The target is a protein from an unclassified Bacteroides that contains an archaeal/bacterial peptidase C-terminal domain; the sequence studied may represent only one domain of it.

Target sequence: MRRYILIFFALFLSAQLFPQFSSDFIEQCSANSGKDATYLKDFQVILEAAQPSQLPPVARYPLVLSKNNIYRFSICTAEGSNGKAILQLYDSNKLIFSSYNKDTGEEYNPFNFMCQKTGIYHVFISFQEGKEGQAVGILSYVTK

The site lies mostly on strands, which contribute Thr38, Leu40, Lys41, Pro62, Leu63, Val64, Asn69, Tyr71, Gly119, Ile120 and Tyr141. Loops add Ser66, Lys67, Ser92 and Thr118. The binder is a minibinder of 78 residues.

Starting sequence: DNVPLELIIGQKGDDIRVYIYAKDKDLDTKHYEELNRADSIEEAKEKVKWYKEHNFPDAKVGKMSLKEILKQPNVALN

Structure prediction before any mutation:
């Protein structure tokens, strides 16, 4: 009796993975990129709330972008998320673009990046006010 | 001032993947980034052709053992 209960619990725990990252959520977010864009990849993010006296958690993704291409970035916050997602594009330590301006409260999503230098860039995904959150970022290639 | 790129087909048996390679000059490290997977070498070559035509026109094309790619500490997944 007790052995069967433990096995049942283990199987039950295995069955609860990732309901917020259904293919429907990713597809809906990707559809906001428009007909003129081709999906390249997505970034699925789950972050905990900031610890006291520590910087907010940030997910970081290196990627290669090529000169003379237009890339489109979009960010979607999952419905059950406590925080609203922010996507930022960096070239080394230089901020290229942010989906959210904390000084004005303005949001810029999706945004296009006309790449003028081939190299390694970084996507940073975080949540406003260091809140716990869940999100997907979408990278697309815009046809010329 | 543009970083040289290489499109790489990585293979280990039936596991076939397409990577973009760049040297990270700031860290003096190798950057491998998985772009796609394929069910055959022929499909991988078709995908490499698409990437070269649309995203990475200046990339060289190469082939490498997938085992060697996966040993790298900085392999980025798609």
């Amino acid at each position: 009796m007790r052995r069967y209960i433990l096995i049942f619990f283990a199987l039950f725990l295995s069955a609860q993975l990732f309901p917020q990252f259904s293919s429907d959520f990713i597809e809906q977010c990707s559809a906001n990129s428009g007909k003129d864009a081709t999906y390249l990849k997505d970034f699925q993010v789950i972050l905990e709330a900031a610890q006291p006296s520590q910087l907010p958690p940030v997910a970081r993704y290196p990627l290669v972008l090529s000169k003379n291409n237009i890339y489109r970035f979009s960010i979607c916050t999952a419905e059950g998320s406590n925080g609203k997602a922010i996507l930022q594009l960096y070239d080394s330590n230089k901020l290229i673009f942010s989906s959210y301006n904390k000084d004005t409260g303005e949001e810029y999503n999706p945004f296009n990046f006309m790449c003028q230098k081939t190299g390694i860039y970084h996507v940073f995904i975080s949540f406003q006010e260091g809140k716990e959150g869940q999100a997907v970022g979408i990278l697309s290639y815009v046809t010329k | 001032d543009n970083v040289p790129l290489e499109l790489i087909i990585g293979q280990k048996g039936d596991d076939i993947r397409v990577y973009i390679y760049a040297k990270d000059k700031d860290l003096d490290t190798k950057h491998y980034e998985e772009l796609n997977r394929a069910d055959s070498i022929e499909e991988a070559k078709e995908k490499v052709k698409w990437y070269k035509e649309h995203n990475f026109p200046d990339a060289k094309v190469g082939k490498m053992s997938l085992k060697e790619i996966l040993k790298q500490p900085n392999v980025a997944l798609n």

All structures and binding outcomes described here are computed rather than measured. Every replacement is in the binder, and each mutant is built on and compared with the working design, meaning the best design so far.

## Mutant 1: Asp24→Tyr + Glu33→Tyr

Asp24, in the binder's second strand, rests against target Ile120. Glu33, in the third, forms a salt bridge with target Lys41, touches Leu63 and hydrogen-bonds to the Val64 backbone. In terms of predicted binding, two tyrosines here make the binder far inferior to the working design. No reliable pose emerges. Loss of the glutamate's polar contacts is a plausible cause, although the two effects cannot be separated.

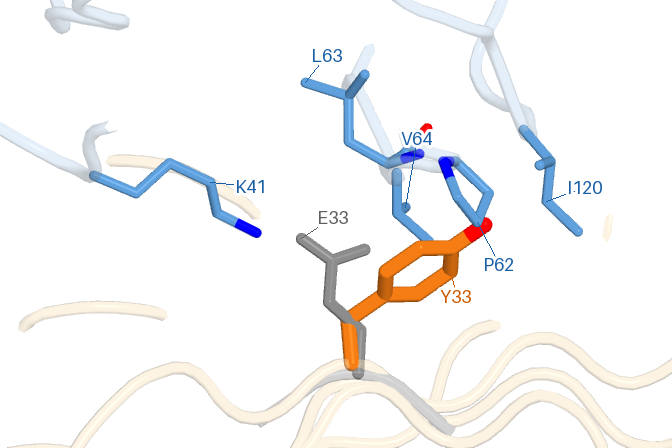
Glu33→Tyr is overlaid on the earlier pose, with the old side chain gray, the new one orange, and target Lys41, Pro62, Leu63, Val64 and Ile120 blue. Here and below, any dashes link polar atoms that lie close in one sampled model; the text counts only contacts that most of the models share.

## Mutant 2: Val3→Asn + Glu33→Leu

Binder loop residue Val3 shares a backbone hydrogen bond with target Thr118 and touches Gly119, while Glu33 pairs with target Lys41. With both replacements in place, the target is predicted to be engaged far worse than by the working design. The complex cannot be modelled confidently. Leucine cannot form the salt bridge, but the asparagine may also contribute.

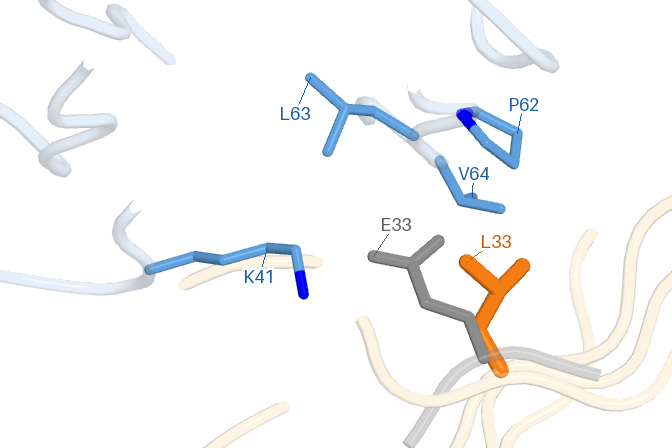
Glu33→Leu is shown with target Lys41, Pro62, Leu63 and Val64.

## Mutant 3: Asn78→Ala

The binder's terminal Asn78 lies against target Lys41. Put simply, alanine here is expected to leave the binder sticking much as before. It only grazes target Lys41 and Asp42, and binder Asp26 loses its hydrogen bond to target Ser92, suggesting that neither original contact is essential.

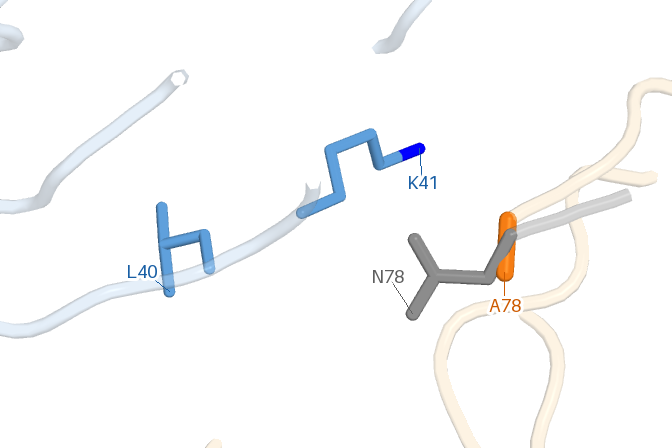
Asn78→Ala appears beside target Leu40 and Lys41.

## Mutant 4: Glu33→Arg

This replacement reverses the charge of the residue paired with target Lys41. It greatly weakens predicted binding, and no dependable pose is found. Arginine probably repels the lysine while forfeiting the glutamate's hydrogen bond to the target backbone.

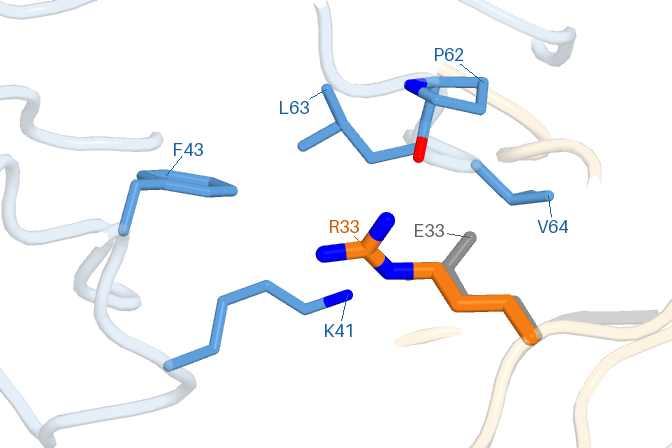
Glu33→Arg is overlaid on the earlier pose near target Lys41, Phe43, Pro62, Leu63 and Val64.

## Mutant 5: Glu33→Ile + Asn55→Val

Glu33 contacts target Lys41, Leu63 and Val64, while Asn55, in the binder's first helix, hydrogen-bonds through its backbone to target Ser66 and Asn69. Benchmarked against the working design, this mutant ranks about equally for predicted binding.

Ile33 lies against target Pro62 and Leu63. Val55 keeps the bond to target Asn69 and meets Tyr71 and Tyr141. Binder Glu34 and Ala76 gain contacts with target Lys41 and Pro62, respectively, while binder Asn2 and Val3 lose their hydrogen bonds to target Thr118. New nonpolar packing may offset the missing salt bridge.

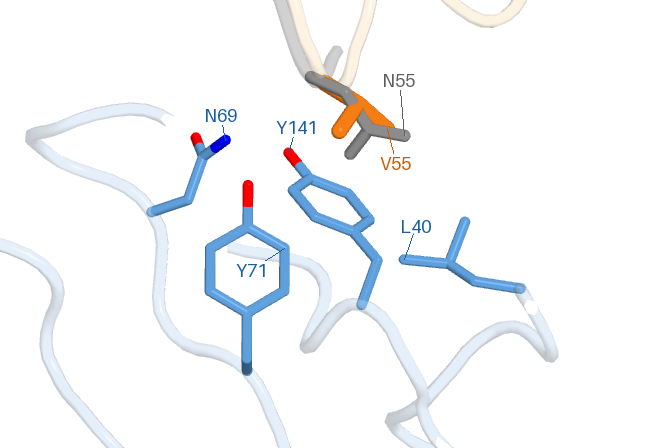
Asn55→Val is shown among target Leu40, Asn69, Tyr71 and Tyr141.

## Mutant 6: Asn78→Gln

The terminal side chain, which touches target Lys41, grows by one methylene. In terms of modelled binding, this puts the binder on par with the working design. Gln78 meets target Tyr61 instead, apparently exchanging one peripheral contact for another.

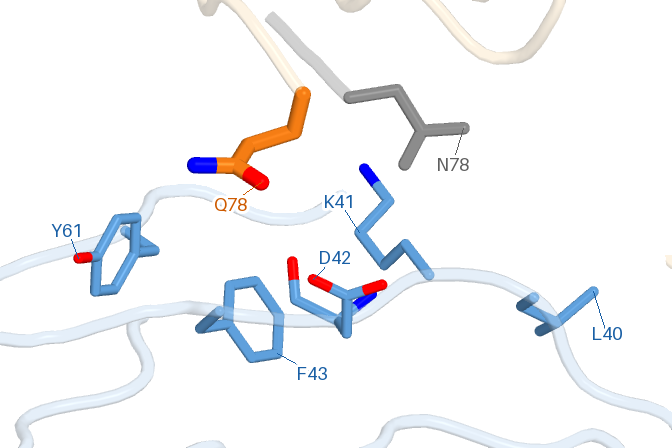
Asn78→Gln is drawn with target Leu40, Lys41, Asp42, Phe43 and Tyr61.

## Mutant 7: Asn55→Ile

Binder Asn55 reaches target Ser66 and Asn69 through its backbone. With isoleucine in place, the target is predicted to be engaged better than by the working design. The backbone bonds persist, and the side chain settles against target Leu40 and Tyr141, although binder Trp50 loses contact with that tyrosine. A branched hydrocarbon probably suits this nonpolar patch better than an amide. The replacement is carried forward.

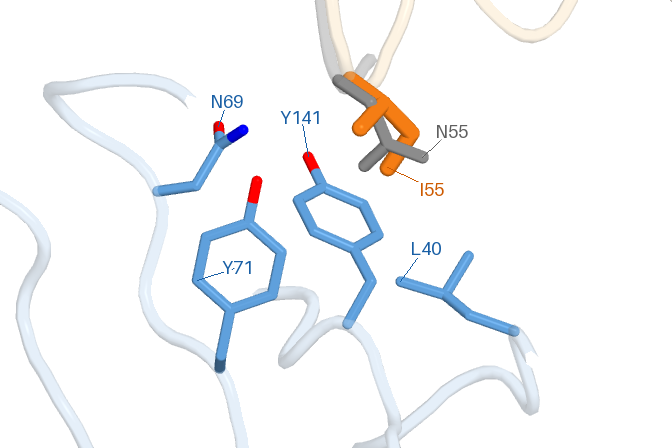
Asn55→Ile appears among target Leu40, Asn69, Tyr71 and Tyr141.

## Mutant 8: Ala76→Gln + Asn78→Gln

Neither of these residues in the binder's terminal loop steadily contacts the target in the new working design. Two glutamines are expected to leave the binder sticking about as tightly as before. Gln76 reaches target Pro62 and Gln78 finds no lasting partner, so the added contact seems to be worth little.

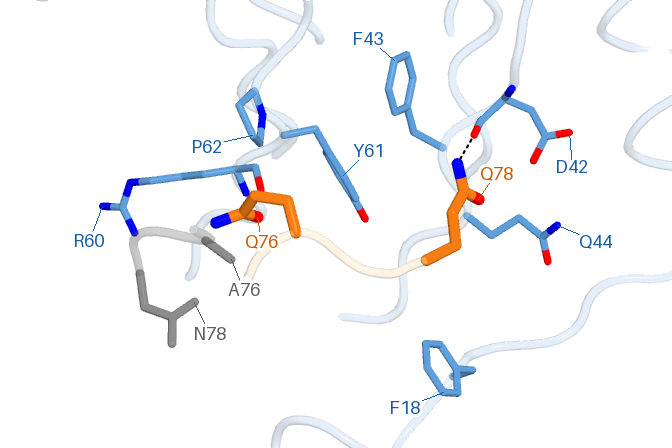
Ala76→Gln + Asn78→Gln is shown with the old binder overlaid on the new pose, near target residues including Asp42, Phe43, Tyr61 and Pro62.

## Mutant 9: Glu33→Trp + Val75→Phe

Glu33 holds the salt bridge to target Lys41, whereas binder loop residue Val75 has no stable target contact. The double replacement sharply weakens predicted binding. No trustworthy pose results. A bulky indole probably cannot stand in for the carboxylate, though an effect of Phe75 is not excluded.

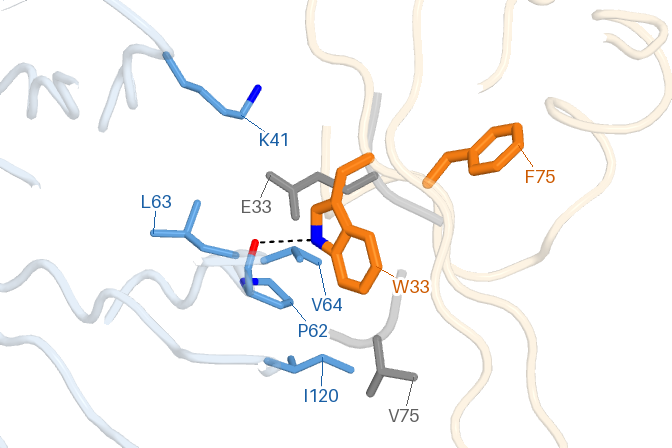
Glu33→Trp + Val75→Phe is drawn with target Lys41, Pro62, Leu63, Val64 and Ile120.

## Mutant 10: His31→Trp

His31, in the binder's third strand, sits against target Pro62 and Ile120. Benchmarked against the working design, the tryptophan mutant ranks lower for computed binding. It touches the same two residues, while binder Asp26 loses its bond to target Ser92. The larger ring may fit awkwardly without gaining any new partner.

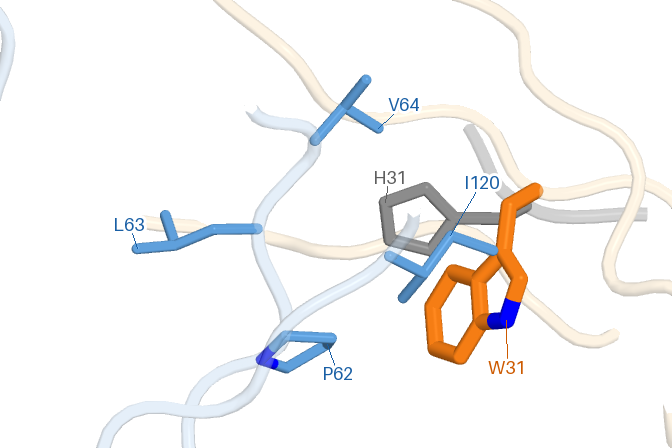
His31→Trp is shown against target Pro62, Leu63, Val64 and Ile120.

## Mutant 11: His54→Lys

His54, in the binder's first helix, leans on target Tyr141 and bonds to it through the backbone. In terms of predicted binding, lysine leaves the binder level with the working design. The packing disappears but the hydrogen bond remains, suggesting that the ring is dispensable.

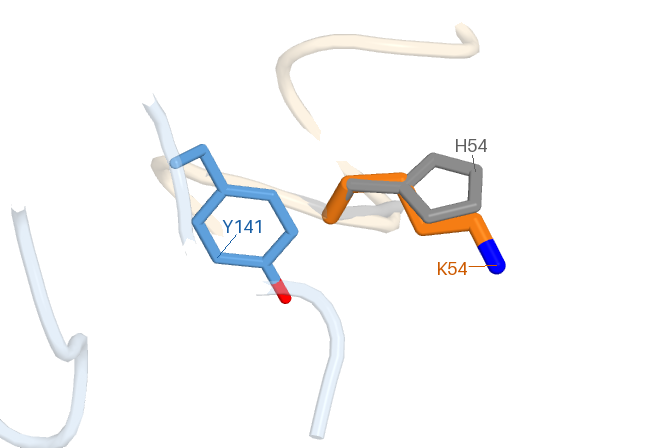
His54→Lys appears beside target Tyr141.

## Mutant 12: Tyr19→Phe + Lys30→Ser

Tyr19 and Lys30, in the binder's second and third strands, make no persistent target contact. With both replaced, the modelled engagement is better than that of the working design. Neither new residue steadily touches the target. Binder Ala22 and Ala76 gain contacts with target Val64 and Pro62, respectively, while binder Asn2 loses its packing against target Lys67 and Thr118, and binder Asp24 leaves target Ile120. These shifts do not clearly explain the gain, and neither replacement can be credited alone. Both are carried forward.

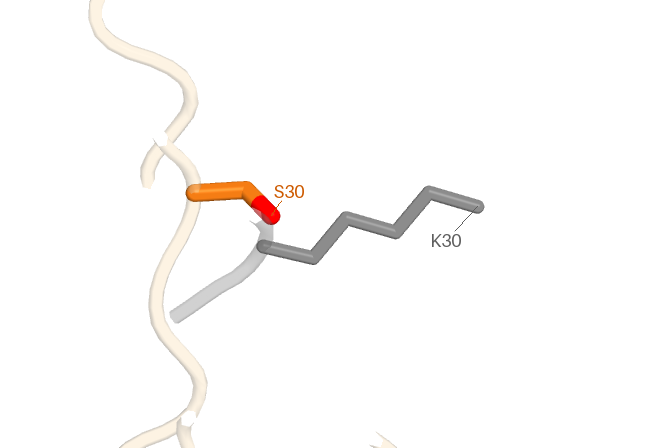
Lys30→Ser is shown with no target residue near enough to draw.

## Mutant 13: Asn78→Asp

Binder Asn78 now only brushes target Lys41. Put simply, aspartate is predicted to make the binder stick much as before. It does form a salt bridge with that lysine, but at a presumably mobile, solvated chain end such a pair may yield little.

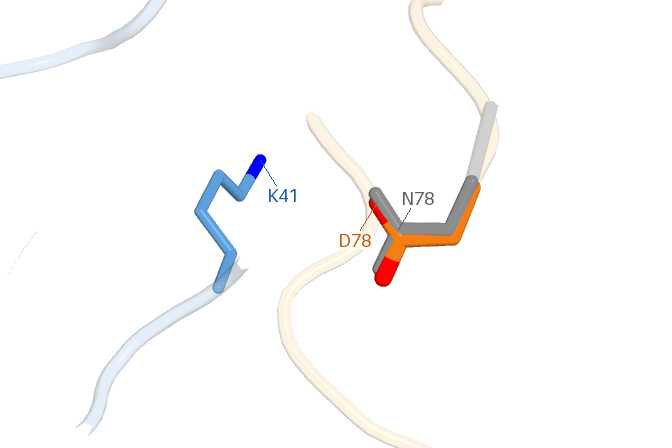
Asn78→Asp is drawn with target Lys41.

## Mutant 14: Leu5→Gln + Ala76→Met

Leu5, in the binder's first strand, touches target Thr118, and Ala76 touches target Pro62. Replacing both has no appreciable effect on predicted binding. Gln5 skims target Val64, Ser66 and Thr118, while Met76 covers target Tyr61 and Pro62. A loss and a gain may cancel, or both changes may be neutral.

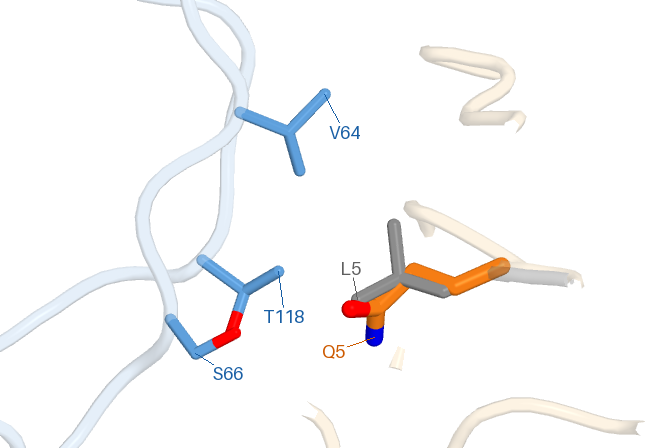
Leu5→Gln appears near target Val64, Ser66 and Thr118.

## Mutant 15: Glu33→Asn + Tyr51→Met

Glu33 pairs with target Lys41, while Tyr51, in the binder's first helix, has no steady target partner. Against the working design, this mutant ranks lower for predicted binding. Asn33 touches target Lys41, Leu63 and Val64 and bonds to the Pro62 and Val64 backbones, but lacks the salt bridge. Binder His31 and Trp50 also lose contact with target Pro62 and Leu40, respectively, although other contacts form. The missing charge is a likely cause, with the role of Met51 unresolved.

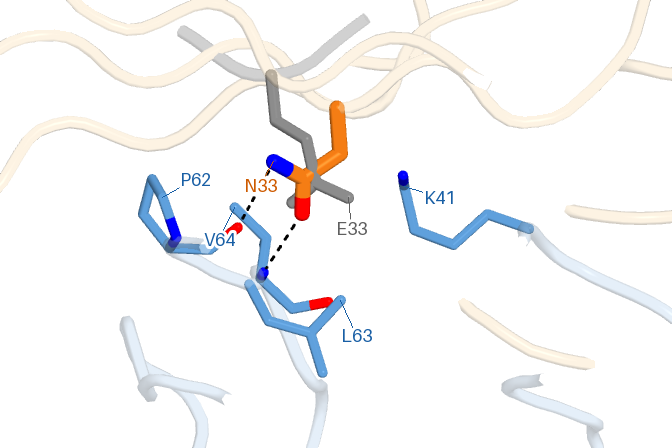
Glu33→Asn is shown with target Lys41, Pro62, Leu63 and Val64.

## Mutant 16: Leu5→Tyr

Binder Leu5 rests on target Thr118. In terms of computed binding, tyrosine makes the binder inferior to the working design. It keeps that contact, and binder Asp24 and Trp50 regain target Ile120 and Tyr141, respectively. The contacts do not explain the decline.

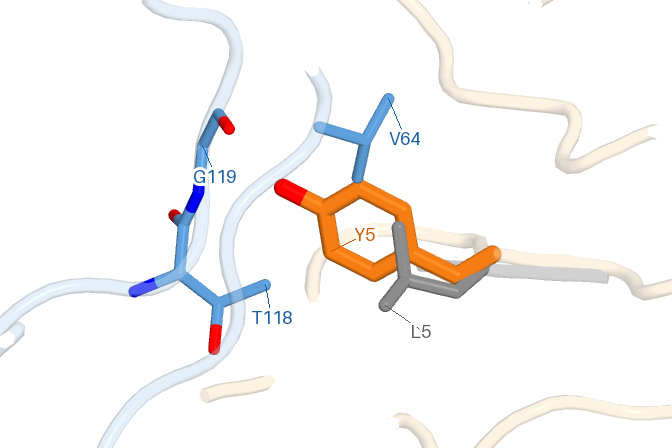
Leu5→Tyr is drawn beside target Val64, Thr118 and Gly119.

## Mutant 17: Val3→Leu

Binder Val3 lies over target Thr118 and Gly119. With leucine in place, the target is expected to be engaged about as well as by the working design. Both contacts remain, so the extra carbon seems to be tolerated without benefit.

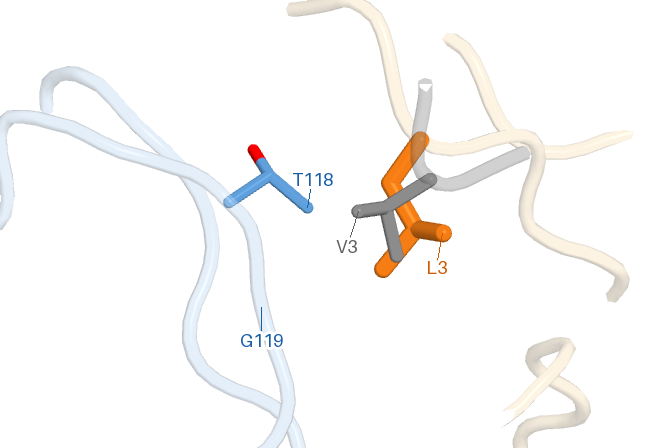
Val3→Leu appears beside target Thr118 and Gly119.

## Mutant 18: His31→Leu

Binder His31 presents a polar ring to target Pro62 and Ile120. Put simply, leucine is predicted to make the binder stick more tightly. It retains both partners and adds target Leu63. Elsewhere, binder Asn78 gains a hydrogen bond to target Lys41, and binder Val3 leaves target Gly119. A medium-sized aliphatic group probably fits this hydrophobic surface better than either histidine or tryptophan. The replacement is kept.

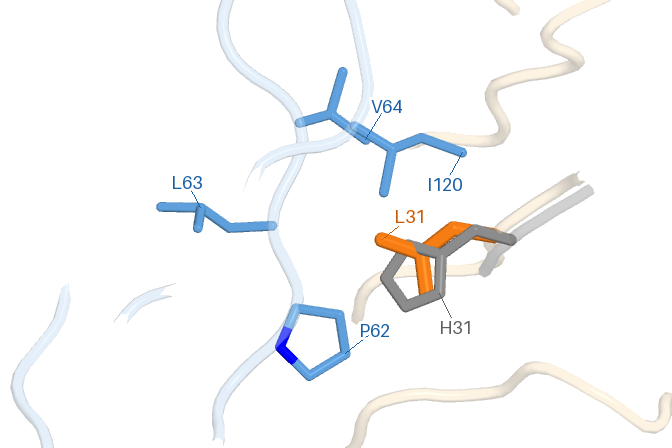
His31→Leu is shown against target Pro62, Leu63, Val64 and Ile120.

## Requirements of the site

The best design overall carries Tyr19→Phe + Lys30→Ser + His31→Leu + Asn55→Ile. It ranks far above the start in predicted binding, and its interface is modelled with confidence.

Final sequence: DNVPLELIIGQKGDDIRVFIYAKDKDLDTSLYEELNRADSIEEAKEKVKWYKEHIFPDAKVGKMSLKEILKQPNVALN

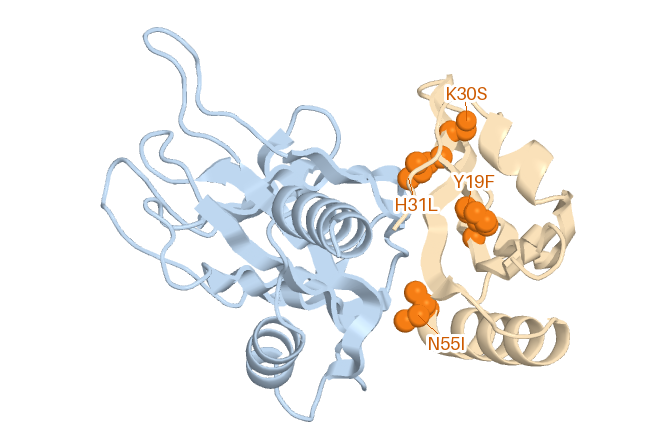
The final complex shows the target in pale blue and the binder in pale orange, with side chains that differ from the start as orange spheres.

The predictions favor a binder that combines one charged anchor with aliphatic packing. Glutamate at binder position 33 pairs with target Lys41 and bonds to the Val64 backbone. Leucine at position 31 covers target Pro62, Leu63 and Ile120, and isoleucine at position 55 meets target Tyr141 while its backbone bonds to Ser66 and Asn69. Around these, binder Ile20, Ala22 and Phe56 contact target Val64, and binder Trp50 covers target Thr38 and Leu40, although none of these four is varied. Binder Phe19 and Ser30 are favored as a pair, perhaps indirectly.

The predictions disfavor arginine at binder position 33, tryptophan at 31 and tyrosine at 5. Every mutant lacking Glu33 ranks lower, except the one combining Ile33 with Val55. Binder positions 54, 76 and 78 tolerate the replacements tried, as position 3 tolerates leucine, but extra contacts from the binder's tail, even a salt bridge, bring no clear predicted gain.